How does a protein grip a surface where acidic side chains lie alongside hydrophobic patches and the backbone of a β-strand? Burying a carboxylate costs it its water, nonpolar groups reward a close fit, and backbone hydrogen bonds demand precise geometry. These demands met at one site on a bacterial type II toxin-antitoxin system HicB family antitoxin, the target of the nanobody followed here. All structures and outcomes were computational predictions, untested by experiment.

The target sequence: MRYVYPVTLVKDEDGEFLATSRDVPEAITSGATESEALQAMSDALGAALAGYVLDQQDVPSPSTPAQGEYLVPVAALVAAKLALRSAMQSEGVNNTELARRLHLSEGAIRRLVDMDHASRMDRVIAALAVLGAGIIIEDQRQTMVAA

The starting nanobody: QVQLQESGGGLVAAGGSLRLSCAASGNIRRILATGWYRQAPGKERELVASITINGRALYADSVKGRFTISRDNAKNTVYLAMASLKPEDTAVYYCAAILKGSGTLPFTNEAAYDYWGQGTQVTVSS

Predicted structure:
Amino acid sequence: MRYVYPVTLVKDEDGEFLATSRDVPEAITSGATESEALQAMSDALGAALAGYVLDQQDVPSPSTPAQGEYLVPVAALVAAKLALRSAMQSEGVNNTELARRLHLSEGAIRRLVDMDHASRMDRVIAALAVLGAGIIIEDQRQTMVAA
Amino acid sequence: QVQLQESGGGLVAAGGSLRLSCAASGNIRRILATGWYRQAPGKERELVASITINGRALYADSVKGRFTISRDNAKNTVYLAMASLKPEDTAVYYCAAILKGSGTLPFTNEAAYDYWGQGTQVTVSS
């Protein structure tokens, strides 16, 4: 899945920017500038999506972006961990089995799948590989969807 | 600093209606979202409904179609209109607010809320 969501920015009466997502309605934040609001929204989206995983709910798929919306990626490590948890679910692989395949403790796997733990990206990619999965990294050249 | 005051709680028969009010005072321009939570005895506090400063509303599944959250900007008040009330809606109802710049947690997460009211009791009799 591409963890990149369309986001609406609206300038409020104080000149701050309000960020909302129609795909992830519980994610809302603000920033003093467009750049700050979009960065805060990247974090808010990551936190909201991690909540879906914790509650064993399907992570919302991004909608087709509309003109004037901003494409906001979830932080790369969070996106990679979401992909790992999705691959584990798809393959029916629990923490014990993944630990066995990687020759790691269950504790190491618990940290690897923890959205709040600062894991190394190469460790997440290696775990994806044992599940027959990978990630694609794409640079973003424009945030706003043009006409 | 924001202060929140709930009102409108009370005793109501099952199938009845009640409207809760949450009046905000202080630095109200900093409010990003307002939510209603409830806590029944022996249970964890749970989100009922929330509304953003731009009017977007979200509801818990248990109250969809029965409860409506709204804002009156002129009065700096958020309302929770509750209809078709059931005994399981009996709880203390709390108003809470998220401020601009306070973090990035989703408004369905209790920890996102910076300020809380004192609570108002709603009791639904059978």
């Amino acid at each position: 899945m591409r963890y990149v969501y369309p986001v609406t920015l609206v300038k409020d009466e104080d000149g701050e920017f309000l960020a909302t997502s129609r795909d992830v309605p519980e994610a809302i934040t603000s920033g003093a500038t467009e750049s700050e609001a979009l960065q805060a929204m990247s974090d808010a989206l990551g936190a909201a999506l991690a909540g879906y995983v914790l509650d064993q709910q399907d992570v919302p798929s991004p909608s087709t972006p509309a003109q004037g919306e901003y494409l906001v990626p979830v932080a790369a490590l969070v996106a990679a961990k979401l992909a790992l948890r999705s691959a584990m679910q798809s393959e029916g692989v629990n923490n014990t089995e993944l630990a066995r395949r990687l020759h790691l403790s269950e504790g190491a796997i618990r940290r690897l799948v923890d959205m709040d733990h600062a894991s190394r990206m190469d460790r997440v990619i290696a775990a994806l590989a044992v599940l027959g999965a990978g990630i694609i990294i794409e640079d973003q050249r424009q945030t706003m969807v043009a006409a | 600093q924001v202060q929140l005051q709930e009102s409108g709680g009370g005793l109501v028969a099952a199938g009845g209606s009640l409207r809760l009010s949450c009046a905000a005072s202080g630095n109200i321009r900093r409010i990003l979202a307002t939510g209603w939570y409830r806590q029944a005895p022996g249970k964890e506090r749970e989100l009922v409904a929330s509304i953003t400063i731009n009017g977007r509303a979200l509801y818990a599944d248990s109250v969809k179609g029965r409860f409506t959250i709204s804002r009156d900007n002129a009065k700096n008040t958020v309302y929770l209109a509750m209809a078709s009330l059931k005994p399981e809606d009996t709880a203390v109802y709390y108003c809470a607010a998220i401020l601009k710049g306070s973090g990035t947690l989703p408004f369905t997460n209790e920890a996102a809320y910076d300020y809380w009211g004192q609570g108002t009791q709603v009791t639904v009799s059978s």

Residues are numbered sequentially along each chain, not by an antibody scheme. In the starting model, the binder's CDR1 reached the target's Asp14, Glu16 and strand surface, while CDR2 lay over the region from Leu18 to Ile28. CDR3 stretched from the target's Asp12 to its Glu26 and the helix bearing Ala47 and Ala48. Each step was compared with the reference, the best design up to that point.

The R30L variant of the binder lost predicted affinity. Arg30, in CDR1, had formed a salt bridge with the target's Glu16, whereas leucine found no lasting partner. A short hydrocarbon side chain cannot pair with a carboxylate, which probably explained the loss. Arg30 was retained.

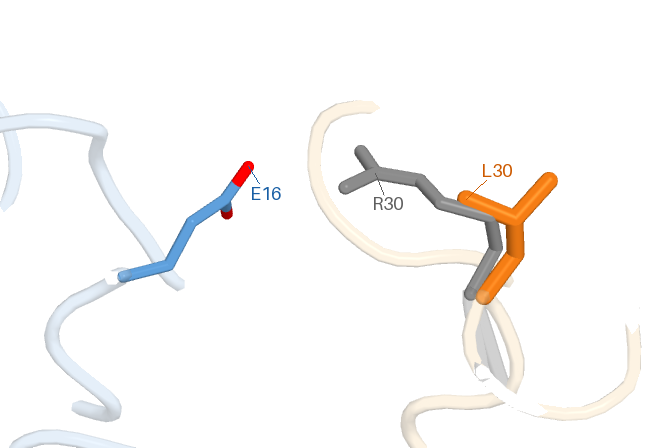
R30L beside the target's Glu16, with the old side chain in gray, the new one in orange and target residues in blue. Only one of the repeated predictions is pictured each time, with dashes for its possible hydrogen bonds; the text follows the consensus of the predictions, so the two can differ.

The next step examined K100Y, and modelled binding was greatly diminished. Lys100, in CDR3, had formed salt bridges with the target's Asp12 and Asp14. With tyrosine, the binder could not be placed reliably, so there were no new contacts to interpret. Either the missing charge or the bulky ring could have been responsible, and the reference stood.

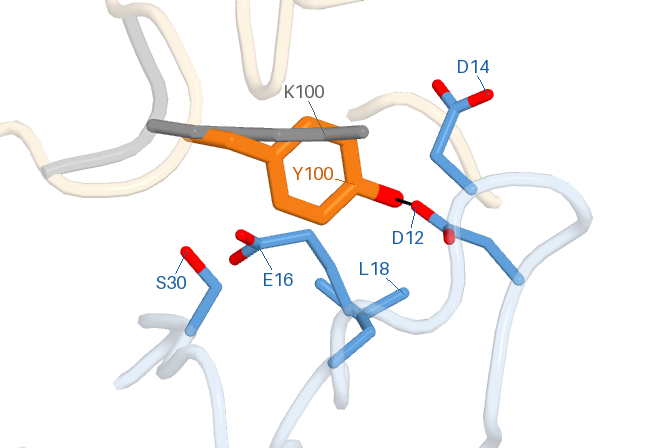
K100Y with the target's Asp12, Asp14, Glu16, Leu18 and Ser30.

Comparing K100L with the reference gave the reference a large advantage in predicted binding. Again the position of the binder was uncertain. Leucine is smaller than tyrosine but just as unable to form lysine's salt bridges, so lost charge looked a likelier common cause than bulk. Lys100 stayed.

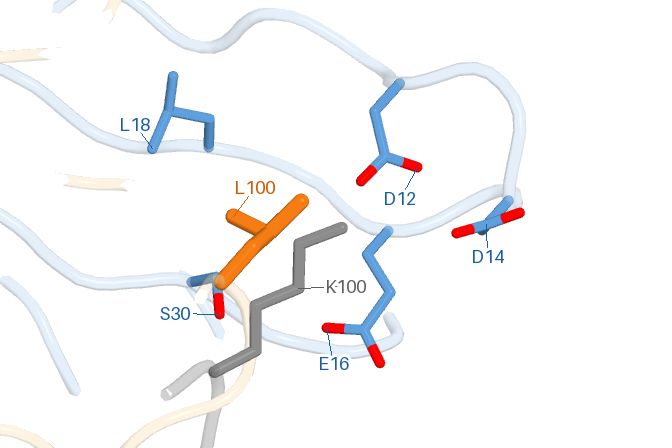
K100L among the target's Asp12, Asp14, Glu16, Leu18 and Ser30.

F107I was predicted to be strongly affinity-enhancing. Phe107, in CDR3, had rested against the target's Pro25, Glu26 and Ile28 and made a backbone-to-backbone hydrogen bond with Glu26. Isoleucine preserved that bond and the packing against Glu26 and Ile28, but no longer reached Pro25; the binder's Ile53 also left the target's Leu18. These contacts did not explain the gain. Possibly a smaller, β-branched residue, which favors an extended backbone, suited the pairing with Glu26 better. This variant became the reference.

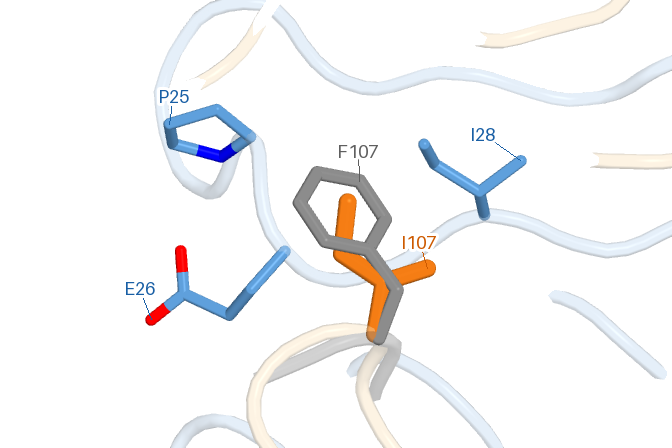
F107I next to the target's Pro25, Glu26 and Ile28.

The S102P variant gained predicted affinity and was carried forward. Ser102, in CDR3, had made no persistent contact, but proline lay against Glu36 on the target's helix. Nearby, the backbone of the binder's Gly101 gained a hydrogen bond to the target's Thr29. The target's Leu18 now met the binder's Lys100 instead of Leu32 and Asn54, and the binder's Arg56 moved its hydrogen bond from the backbone of the target's Ser21 to that of Arg22. Proline restricts backbone rotation, so it may have held the loop in a shape suited to the target's strand.

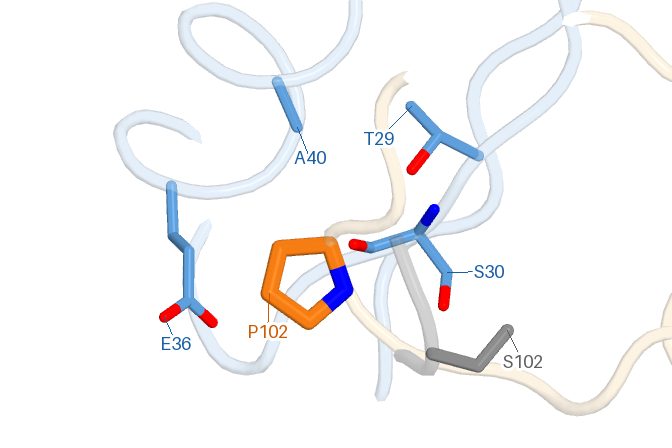
S102P with the target's Thr29, Ser30, Glu36 and Ala40, the old binder laid onto the new pose.

When K100Q was examined, computed binding was sharply diminished. In the reference, Lys100 formed a salt bridge with the target's Asp12 and leaned against Leu18. Glutamine offered only a hydrogen bond to Asp12, and the salt bridge from the binder's Arg30 to the target's Glu16 also disappeared. Polarity without charge seemed insufficient in this acidic corner, and the substitution was dropped.

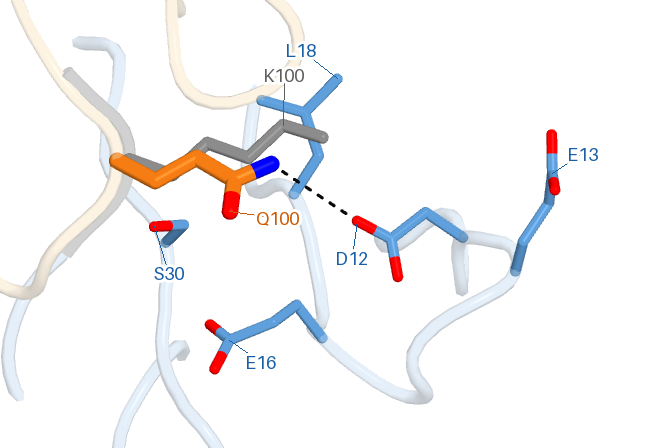
K100Q with the target's Asp12, Glu13, Glu16, Leu18 and Ser30.

Between P102Q and the reference, the predicted advantage went to the reference. Glutamine lost proline's contact with the target's Glu36 and found no replacement. The binder's Gly101 also gave up hydrogen bonds to the target's Thr29 and Ser30, although some contacts returned elsewhere. Serine and glutamine had now both fared worse than proline, supporting the idea that its ring organized the neighboring backbone.

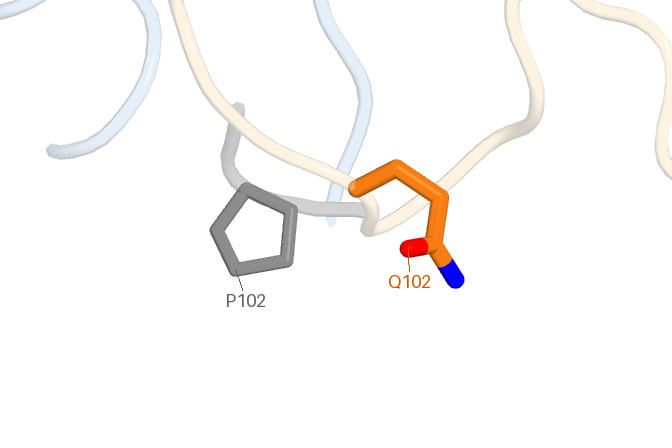
P102Q, with the old binder laid onto the new pose and no target residue near enough to draw.

L32S was affinity-reducing in the prediction. Leu32, in CDR1, had covered the target's strand residues Ile28 and Thr29, whereas serine merely grazed Leu18. Other contacts shifted in both directions, but the simplest inference was that a small polar side chain left this largely nonpolar patch poorly covered. Leucine was kept.

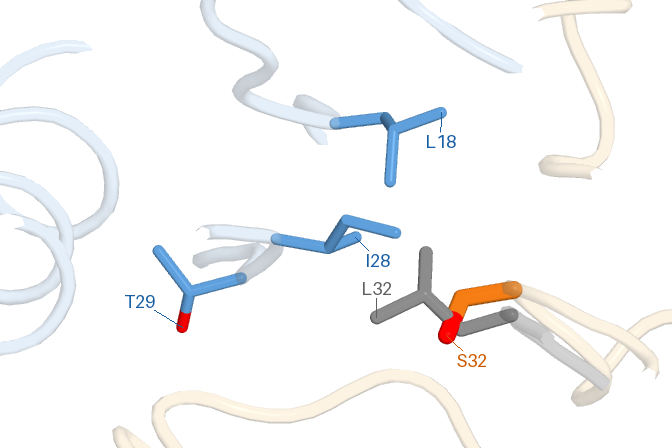
L32S near the target's Leu18, Ile28 and Thr29.

The P106K variant lost much of its predicted affinity and was set aside. Pro106, in CDR3, had nestled against the target's Glu26 and the helical Ala47 and Ala48. With lysine, no dependable arrangement of the complex emerged. A nearby glutamate might seem to invite a positive charge, but the alanines present a nonpolar surface that probably suited a compact ring better than a long, flexible side chain.

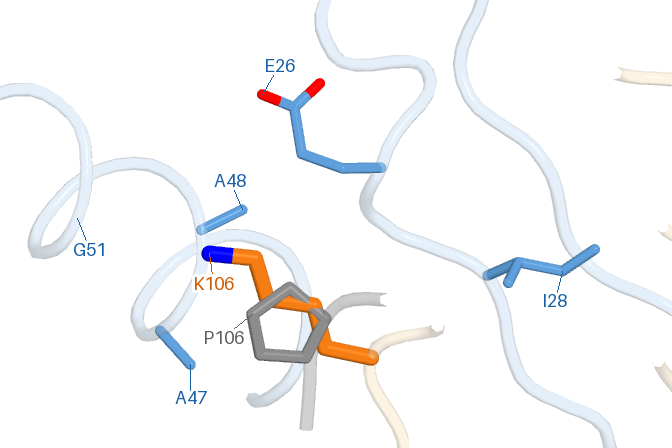
P106K with the target's Glu26, Ile28, Ala47, Ala48 and Gly51.

The following step examined L32W and L58F together, and modelled binding was greatly diminished. Leu32 had touched the target's Ile28 and Thr29, while Leu58, in CDR2, had touched Pro25 and Glu26. The variant could not be positioned with confidence. Aromatic rings may have crowded these surfaces, but the loss could not be assigned to either substitution alone. Both leucines remained.

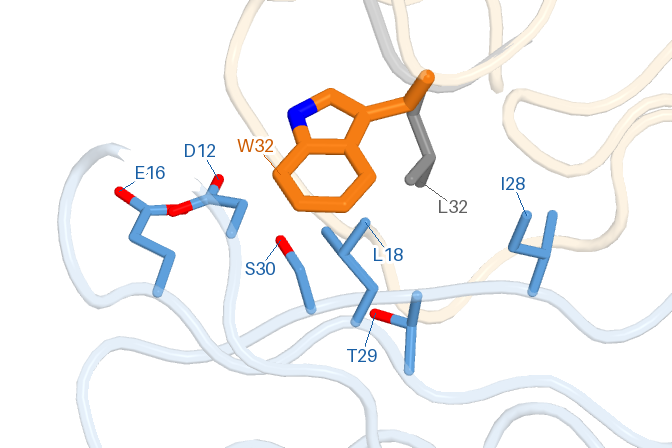
L32W with the target's Asp12, Glu16, Leu18, Ile28, Thr29 and Ser30, the variant laid onto the earlier design's pose.

Set against the combination of R56P and G101Y, the reference held a large predicted advantage. In CDR2, proline kept Arg56's contact with the target's Pro25 but could not supply its hydrogen bond to the backbone of Arg22. In CDR3, tyrosine hydrogen-bonded to the target's Asp12 and lay against Leu18 and Ser30, but Gly101's backbone bonds to Thr29 and Ser30 were gone. So was the contact between the binder's Pro102 and the target's Glu36. The new side-chain contacts apparently did not repay these losses, though either substitution could have been at fault.

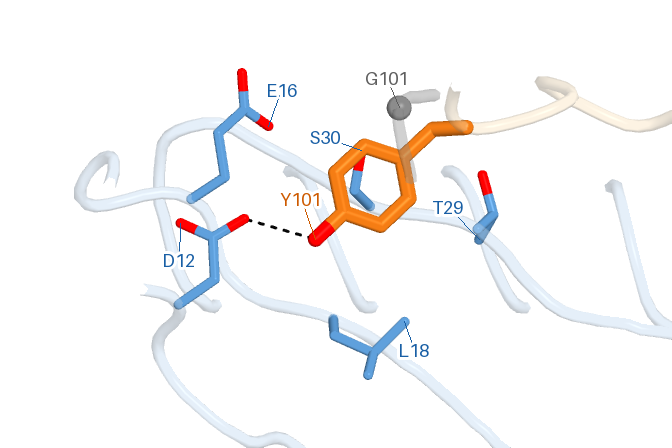
G101Y with the target's Asp12, Glu16, Leu18, Thr29 and Ser30, the old binder laid onto the new pose.

K100H was predicted to be strongly affinity-reducing. Histidine hydrogen-bonded to the target's Ser30 in place of lysine's salt bridge with Asp12 and contact with Leu18. The binder's Leu32 also slipped off the target's Ile28. Histidine is shorter than lysine and mostly uncharged at neutral pH, so this result joined those for tyrosine, leucine and glutamine in suggesting a need for positive charge with reach. Lysine stayed.

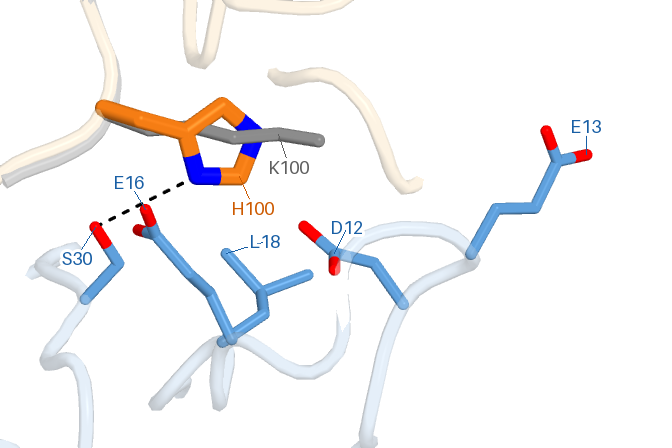
K100H among the target's Asp12, Glu13, Glu16, Leu18 and Ser30.

The variant carrying R29D and G103V gained predicted affinity and became the reference. Arg29, in CDR1, had formed salt bridges with the target's Glu13 and Asp14, and aspartate made no lasting contact. In CDR3, valine preserved Gly103's backbone hydrogen bond to the target's Thr29. Elsewhere, the binder's Arg56 regained the backbone of the target's Ser21 and the binder's Thr108 met Glu26, while Lys100 left the target's Leu18. The contacts gave no clear explanation. Valine might have stiffened the loop, but neither substitution was tested alone, so the step showed only that Arg29's salt bridges were dispensable in this combination.

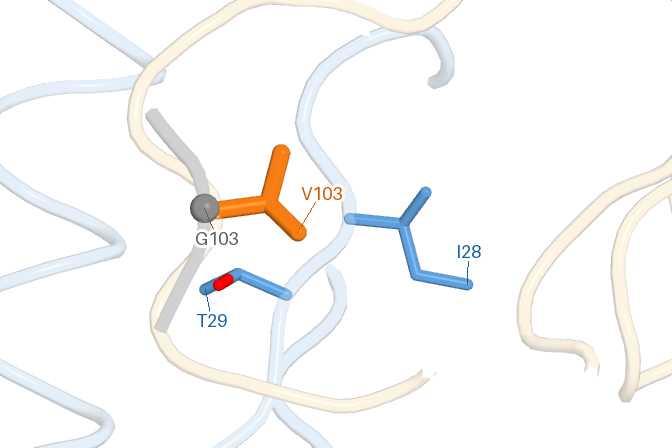
G103V beside the target's Ile28 and Thr29.

With P106L under examination, computed binding fell steeply. Leucine kept proline's contacts with the target's Glu26, Ala47 and Ala48 and added Ala27 and Ala44. However, the binder's Arg56 lost its hold on the target's Arg22 and Pro25, and the binder's Leu32 left Thr29. A broader local contact thus accompanied a worse design. Since lysine had also fared badly, the position seemed to depend on proline's compactness or backbone constraint, and proline was retained.

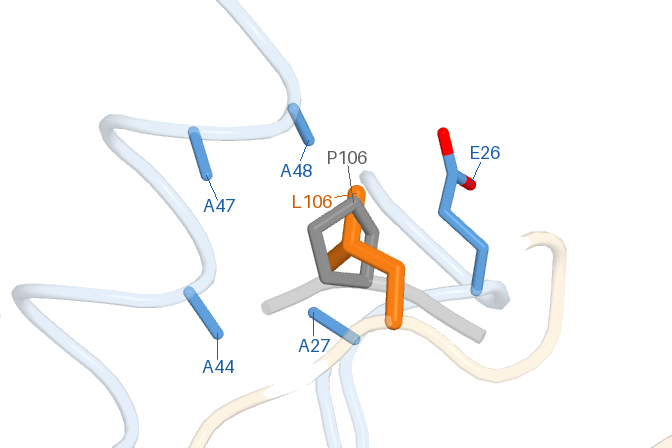
P106L with the target's Glu26, Ala27, Ala44, Ala47 and Ala48.

In the comparison with L32Y, predicted binding heavily favored the reference. Tyrosine lay against the target's Leu18 instead of Ile28 and Thr29. The binder also lost Arg56's hydrogen bond to the target's Arg22 and Thr108's contact with Glu26. Taken with the serine result, and consistent with the paired tryptophan substitution, this suggested that the patch suited a medium-sized aliphatic side chain.

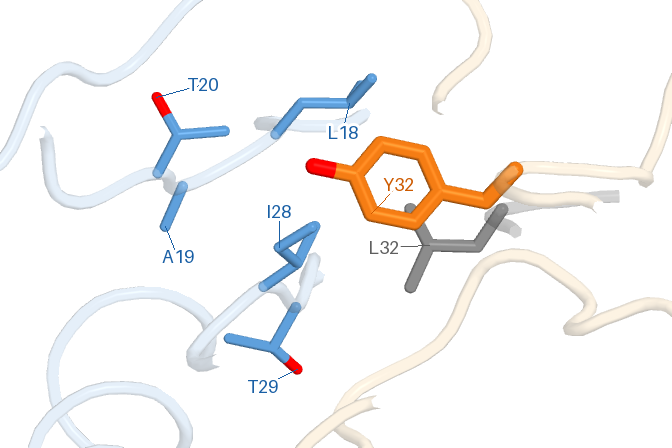
L32Y with the target's Leu18, Ala19, Thr20, Ile28 and Thr29.

G101A was predicted to be roughly affinity-neutral. Alanine kept glycine's backbone hydrogen bonds to the target's Thr29 and Ser30, and the binder's Arg30 gained a salt bridge with the target's Asp14 without evident benefit. There appeared to be room for a methyl group while the backbone bonds survived. With no clear gain, glycine stayed.

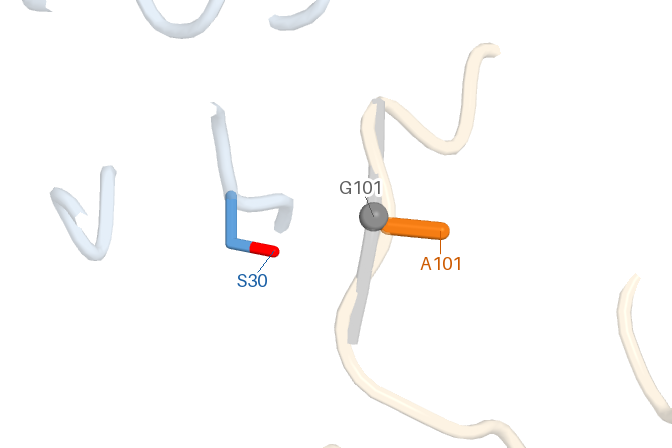
G101A beside the target's Ser30.

The best design overall carried F107I, S102P, R29D and G103V. It was predicted to bind far better than the starting nanobody, and its interface was modelled with confidence.

Its sequence: QVQLQESGGGLVAAGGSLRLSCAASGNIDRILATGWYRQAPGKERELVASITINGRALYADSVKGRFTISRDNAKNTVYLAMASLKPEDTAVYYCAAILKGPVTLPITNEAAYDYWGQGTQVTVSS

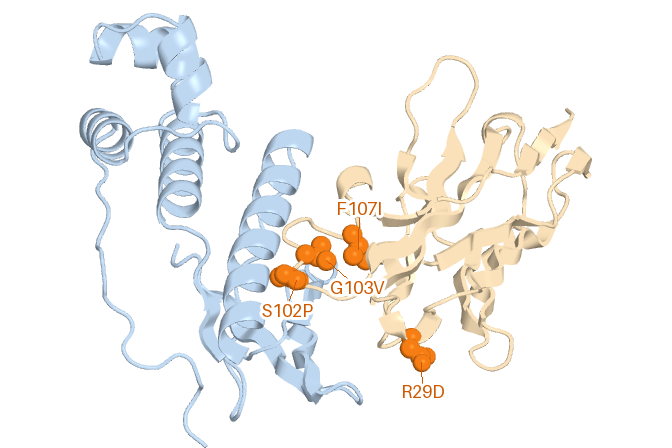
The final complex, with the target in pale blue, the binder in pale orange and the side chains that differ from the start as orange spheres.

Taken together, the predictions favored a binder that met the target's acidic corner with well-placed positive charges: above all Lys100 toward Asp12 and Asp14, and also Arg30 toward Glu16. They favored a CDR3 whose backbone bonded to the target's Thr29, Ser30 and Glu26, with glycine or alanine at binder position 101, prolines at 102 and 106, and isoleucine over phenylalanine at 107. Leucine at binder position 32 best suited the target's Ile28 and Thr29. The binder's Arg56 and Leu58 held the region around the target's Pro25, though neither was varied alone, and Asp29 and Val103 were supported only as a pair. The changes to avoid, by these predictions, were removing the charge at binder position 30 or 100, replacing either proline, putting a small polar or large aromatic residue at 32, and trading backbone hydrogen bonds for extra side-chain contact.